# Substitutions in a minibinder against ribonuclease VapC

The target was the bacterial ribonuclease VapC.

Target sequence: MISLDACILIYALEDRGEAGDRVRQALARTDDRIAVSPLVLHECLIKPLRDGDLETRSRLLSAYARMVHLELDETVFLHAAELRARHGLKTPDALHLAAAQLSGCREFWTNDARLVTASRGLAVDVVSA

Starting binder sequence: MSRPEKRQVFIREVLKGLVERFMRARREGDAEEAEYVFNRIRLLFDAAVAGDPAAEEILRPYVEEARRGHAEDQANQ

Modelled complex:
Amino acid sequence: MISLDACILIYALEDRGEAGDRVRQALARTDDRIAVSPLVLHECLIKPLRDGDLETRSRLLSAYARMVHLELDETVFLHAAELRARHGLKTPDALHLAAAQLSGCREFWTNDARLVTASRGLAVDVVSA
Amino acid sequence: MSRPEKRQVFIREVLKGLVERFMRARREGDAEEAEYVFNRIRLLFDAAVAGDPAAEEILRPYVEEARRGHAEDQANQ
């Protein structure tokens, strides 16, 4: 199972450039199930909601419905607190890593090199390849 | 062909292969595989069109075939 950062989902569904094309190619190559937390949807929806962009909102909700949903329960929050204490991560980043680790995801796709370094191989930068 | 064009063609060919895989799963009665592959088809179609709007017209016949098969399976439940 592969988990996505919010920026990765946005690249896949909105970016017509090379970064988006790299993400879409990576999605096409994998046979793993794609997973996201409700926090990813929350992060993705801010701009479409602000802009009144009903089409983008609809595409995000449709894509989210097709994925595995990762729970953000108390155990995930406690593990994320340990990650923040050890690595100085911001709360959203620590929650994404904790959810991916505790659900047994093989990879967590991101565009953040700091997360790649902090995660010792779980976080993968699929944008800069 | 440019690198972006090669990626777009690759994504289209993967999606066409997924439709064939979906139809095979249906013929074999593998409902779990069919549902998994259908969800992949839907996600990759939306992604392909987002990256290359011309892909919608090219891929529409394939995706519509999958949609009809999926609708038949839901109606038989």

All structures and binding effects described here were inferred by computation, and none was observed in an experiment.

(1) The first candidate carried Q8K in helix 1 of the binder, where Gln8 only grazed the target's Asp21. The substitution was predicted to be tolerated without benefit, so the starting design was retained. Lys8 found no lasting partner, which suggested that it was poorly placed to use the nearby negative charge.

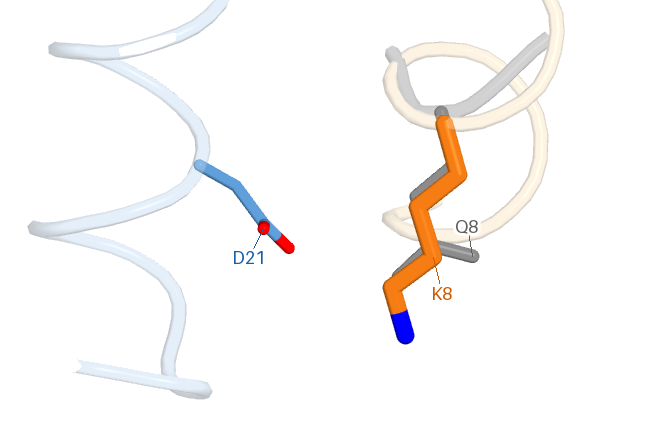
Q8K beside the target's Asp21, with the old side chain in gray, the new one in orange and the target in blue. In every panel, a dashed line is a polar contact in that particular model; the text goes by what most predictions agree on, which may be fewer bonds.

(2) R7M replaced a helix 1 arginine that formed a salt bridge with the target's Glu18, lay against Asp21 and Gln25, and sat close to Arg22. The predicted effect was strongly positive, and this became the best design so far. Met7 kept the packing with Asp21 and Gln25. The binder's Arg3 gained a salt bridge to Asp21 and contacts with the target's Gly17 and Glu18, although its Ile11 drew away from the target's Arg24 and Gln25. A neutral side chain probably relieved repulsion from Arg22 while covering a similar surface.

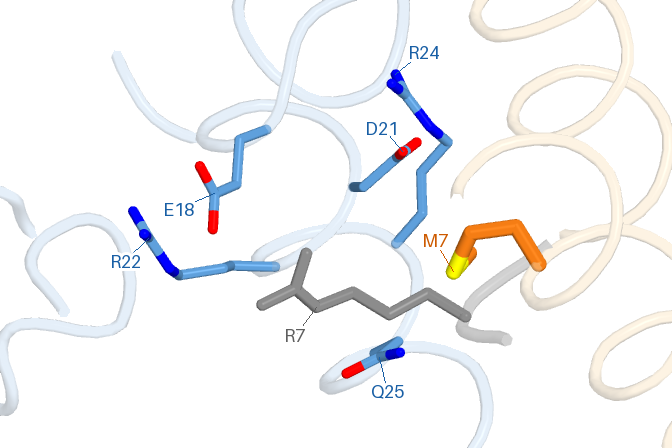
R7M among target residues Glu18, Asp21, Arg22, Arg24 and Gln25.

(3) F10M and L43M were made together. Phe10 in helix 1 had rested on the target's Gln25, Ala28 and Arg29, and Leu43 in helix 2 on its Ala63 and Met67. The candidate was expected to be a far weaker binder and was set aside. It could not be placed reliably on the target. Losing the broad aromatic face of Phe10 may have mattered, but the two effects could not be separated.

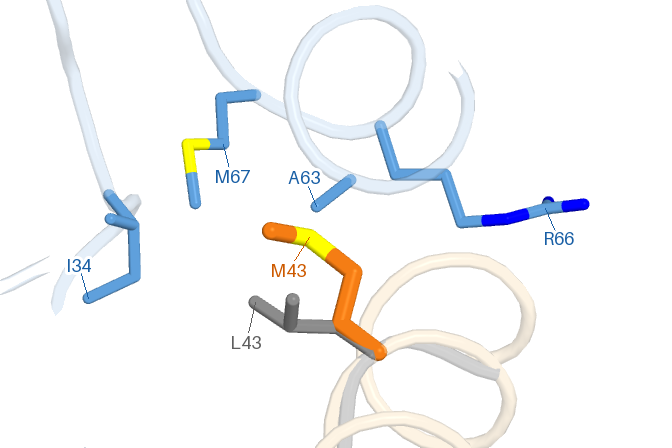
L43M laid onto the earlier design's pose, with target residues Ile34, Ala63, Arg66 and Met67.

(4) L43F changed only the leucine that touched the target's Ala63 and Met67. It was predicted to be advantageous and was carried forward with R7M. Phe43 kept both contacts and also reached the target's Leu9, Leu13 and Leu27, so the larger ring apparently filled this hydrophobic patch more completely. Nearby, the binder's Glu33 gained a salt bridge to the target's Arg33, while two polar links to the target's Asp31 disappeared.

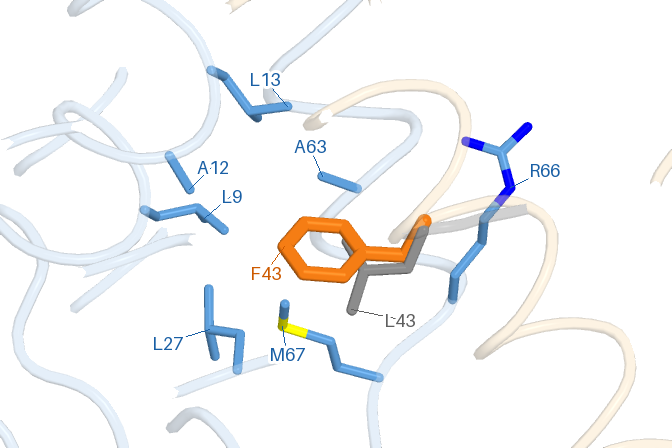
L43F with target residues Leu9, Ala12, Leu13, Leu27, Ala63, Arg66 and Met67.

(5) The next candidate combined I11F and R42M. Ile11 in helix 1 only brushed the target's Arg24 and Ala28, and Arg42 in helix 2 lay against the target's similarly charged Arg66. The pair was expected to help, and both joined the best design so far. Phe11 settled against Arg24, Met42 stayed against Arg66, and the binder's Asn39 gained a hydrogen bond to Arg66, though the Glu33 salt bridge was lost. Better packing, relief of repulsion or both could explain the gain, since neither substitution was tried alone.

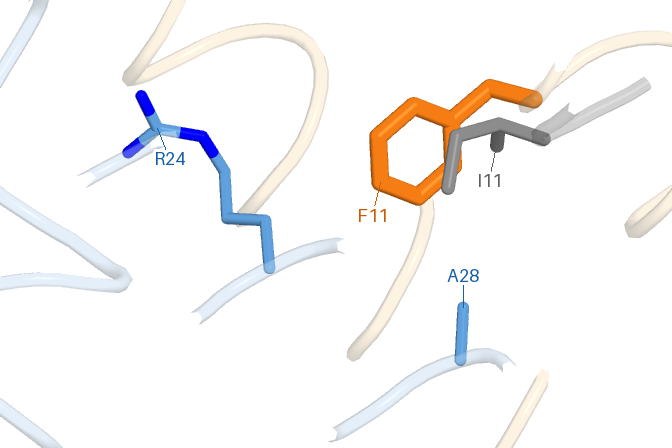
I11F beside target residues Arg24 and Ala28.

(6) A47Y and P53E altered Ala47 in helix 2, which touched the target's Arg24, and Pro53 in helix 3, which touched Arg16 in a target loop. The predicted effect was strongly negative, and neither was kept. Tyr47 reached the target's Leu9, Ala12, Leu13, Arg24, Leu27 and Ala63, while Glu53 had no stable partner. The binder's Phe43 lost contact with Leu9, and its Ala50 with Leu13. Despite its many neighbors, tyrosine may have crowded the interface, although removing the proline could also have been costly.

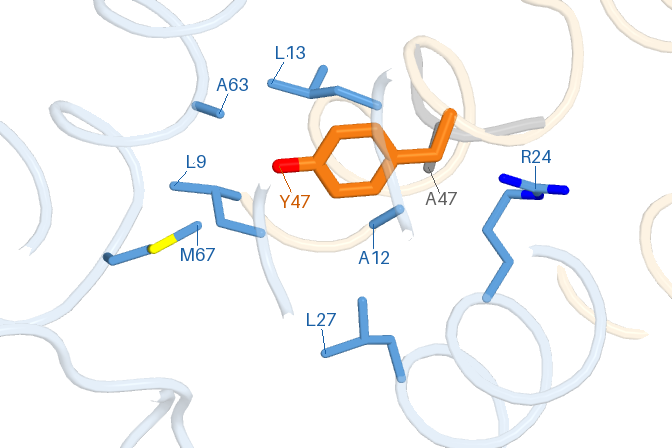
A47Y with target residues Leu9, Ala12, Leu13, Arg24, Leu27, Ala63 and Met67.

(7) Y36T shortened a helix 2 side chain that leaned on the target's Arg33. The predicted effect was neutral, and tyrosine was retained. Thr36 scarcely reached Arg33, implying that the ring's contact there contributed little.

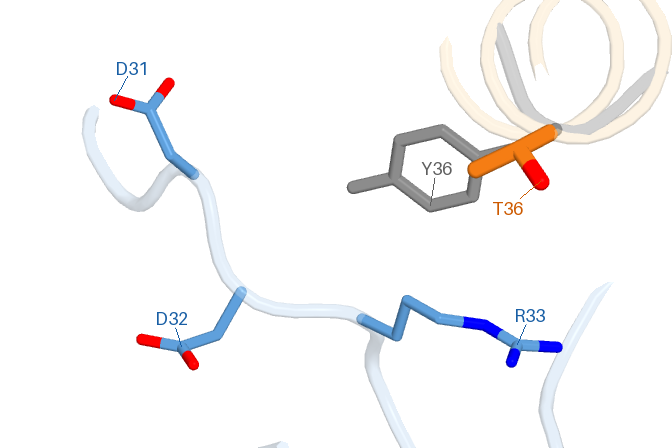
Y36T near target residues Asp31, Asp32 and Arg33.

(8) A47L enlarged the binder alanine next to the target's Arg24. It was predicted to be tolerated but offered no advantage and was not adopted. Leu47 touched the target's Ala12, Arg24 and Leu27, while the binder's Val14, Phe43 and Leu44 lost their respective contacts with Ala28, Leu9 and Leu27. New packing seemed to come at the expense of old.

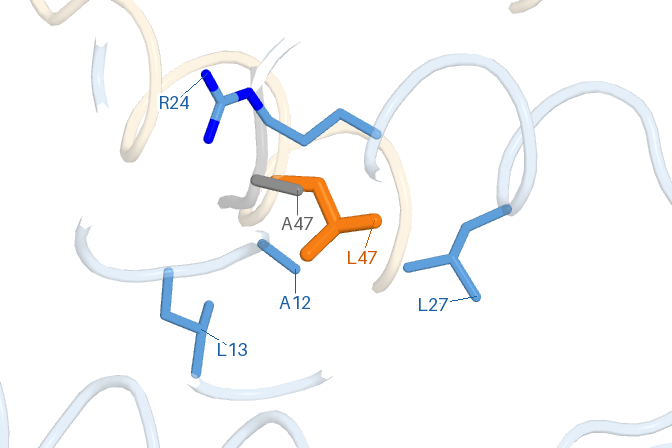
A47L with target residues Ala12, Leu13, Arg24 and Leu27.

(9) R40K replaced a helix 2 arginine that donated hydrogen bonds to the target backbone at Leu27, Ala28 and Thr30. Predicted binding was about the same, so arginine stayed. Lys40 bonded only to Thr30, but the binder's Arg21 and Tyr36 gained polar contacts with the target loop holding Asp31 and Asp32, which may have compensated.

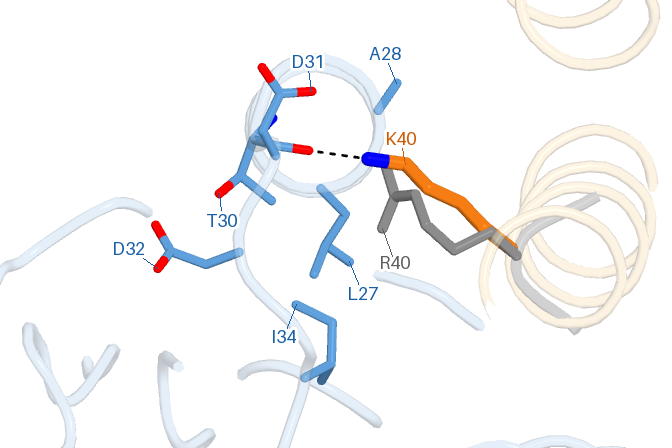
R40K with target residues Leu27, Ala28, Thr30, Asp31, Asp32 and Ile34.

(10) G17E and A47I changed a helix 1 glycine with no regular target contact and the alanine beside the target's Arg24. Together they were expected neither to help nor to hurt, and were left out. Glu17 remained unengaged, while Ile47 met the target's Arg24 and Leu27. As with leucine, the binder's Val14 and Phe43 gave up contacts, suggesting another even exchange.

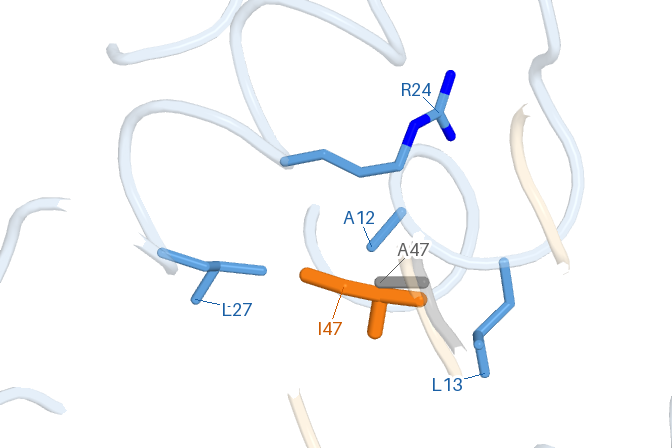
A47I with target residues Ala12, Leu13, Arg24 and Leu27.

(11) N39D was paired with A47Y in helix 2. Asn39 had lain against the target's Arg66 and hydrogen bonded to it, and Ala47 had touched the target's Arg24. The combination was predicted to be severely damaging and was dropped. Asp39 formed a salt bridge with Arg66, and Tyr47 now rested only on the target's Leu13. A second large loss involving Tyr47 cast suspicion on its bulk, though it was never tried alone. The binder's Phe43 again lost the target's Leu9, but tolerated candidates had shared that loss.

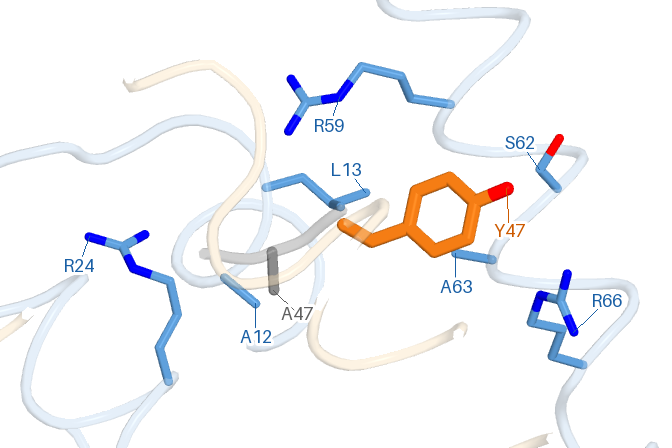
A47Y with target residues Ala12, Leu13, Arg24, Arg59, Ser62, Ala63 and Arg66.

(12) A55L replaced a helix 3 alanine that had no persistent contact with the target. The predicted effect was negligible, and the best design so far was unchanged. Leu55 made no such contact either, presumably because it lay outside the interface.

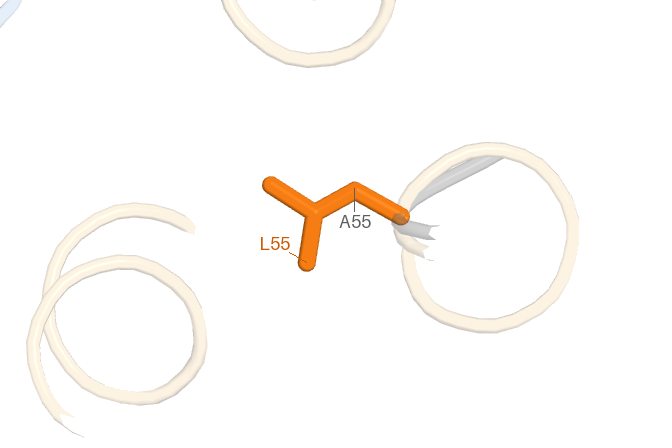
A55L, with no target residue close enough to be drawn.

(13) G51A added a methyl group in helix 2, where Gly51 skimmed the target's Asp15, Arg16 and Arg24. The candidate was expected to bind about equally well and was not taken forward. Ala51 rested against Arg24, a gain in contact that was perhaps too small to matter.

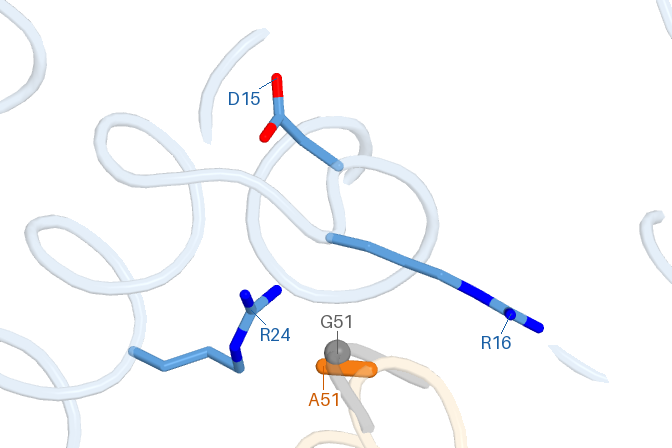
G51A near target residues Asp15, Arg16 and Arg24.

(14) A47V put a small branched side chain in place of the alanine touching the target's Arg24. It was predicted to be tolerated without gain, and alanine remained. Val47 kept the same partner, while the binder's Phe43 lost the target's Leu9 and its Phe11 gained the target's Ala28. Modest extra volume here again appeared only to redistribute the packing.

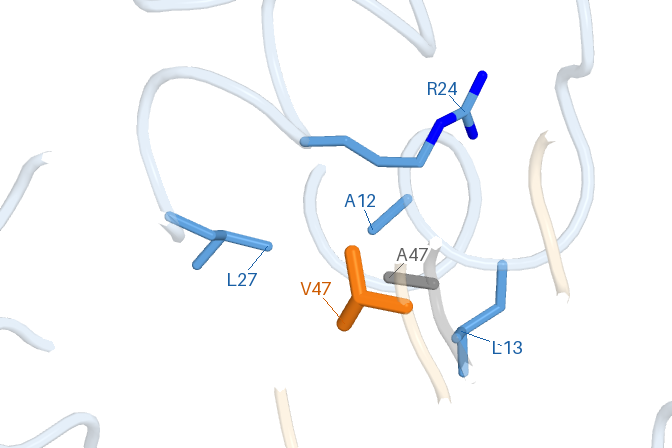
A47V with target residues Ala12, Leu13, Arg24 and Leu27.

(15) Y36D exchanged the helix 2 ring lying on the target's Arg33 for a carboxylate. Little change in binding was predicted, and the substitution was not kept. Asp36 stayed against Arg33 and added a salt bridge to it. Such ion pairs often yield little because both charges must shed water, and together with Y36T the result suggested a permissive position.

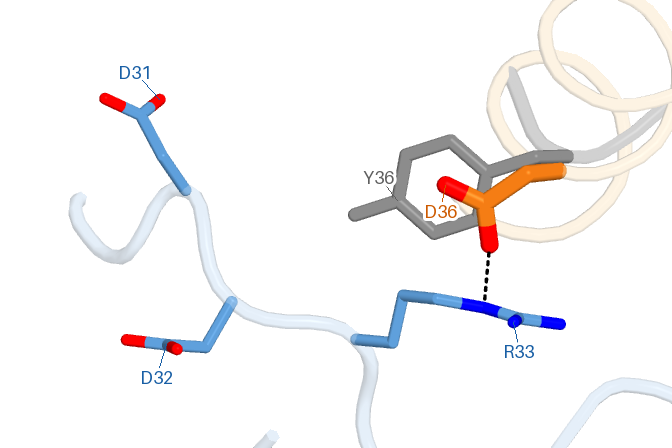
Y36D near target residues Asp31, Asp32 and Arg33.

(16) F10Y and A47R altered the binder ring lying across the target's Gln25, Ala28 and Arg29 and the alanine beside the target's Arg24. The pair was expected to hurt greatly and was discarded. The modelled complex was too uncertain to reveal new contacts. Arg47 could have been repelled by Arg24, or the Tyr10 hydroxyl could have fitted poorly, but neither cause was isolated.

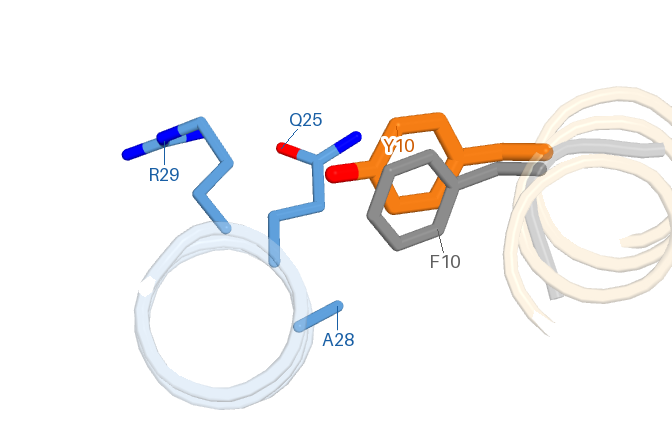
F10Y with target residues Gln25, Ala28 and Arg29.

(17) F43E replaced the helix 2 ring that, in the best design so far, contacted the target's Leu9, Leu27, Ala63 and Met67. This candidate was expected to be a far weaker binder, so phenylalanine was retained. No dependable bound arrangement emerged. Glutamate probably both removed hydrophobic packing and presented a charge to a surface unable to satisfy it.

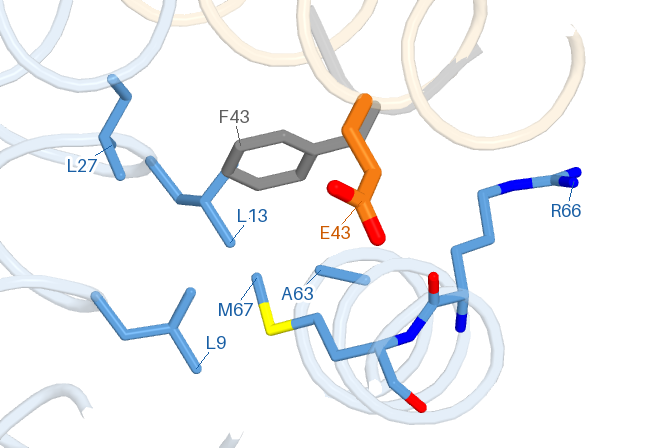
F43E laid onto the earlier design's pose, with target residues Leu9, Leu13, Leu27, Ala63, Arg66 and Met67.

The best design overall was candidate 5, which carried R7M, I11F, R42M and L43F. It had a confidently modelled interface and was expected to be a far stronger binder than the starting design.

Final binder sequence: MSRPEKMQVFFREVLKGLVERFMRARREGDAEEAEYVFNRIMFLFDAAVAGDPAAEEILRPYVEEARRGHAEDQANQ

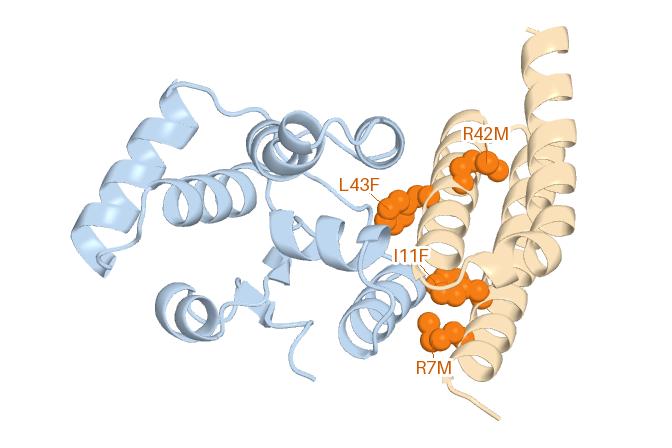
The final complex, with the target in pale blue, the binder in pale orange and the side chains that differ from the start as orange spheres.

The predictions favored a binder that met VapC mainly through nonpolar side chains on helices 1 and 2. The clearest preferences were for phenylalanine at binder position 43, against the target's Leu9, Leu27, Ala63 and Met67, and for neutral methionine over arginine at position 7, near the target's Arg22. Phe11 and Met42, facing the target's Arg24 and Arg66, were favored as a pair. The binder's Phe10, Val14 and Leu44 packed around the target's Ala28, while its Arg40 bonded to the target backbone and its Asn39 to Arg66. Lysine served about as well at position 40, and position 36 accepted varied side chains.

Position 47 was predicted to accommodate aliphatic residues, with no benefit beyond alanine. The features to avoid were a negative charge at position 43 and, probably, positive charges close to the target's arginines. Tyrosine or arginine at position 47 and replacement of Phe10 also appeared unfavorable, although that evidence came only from paired substitutions.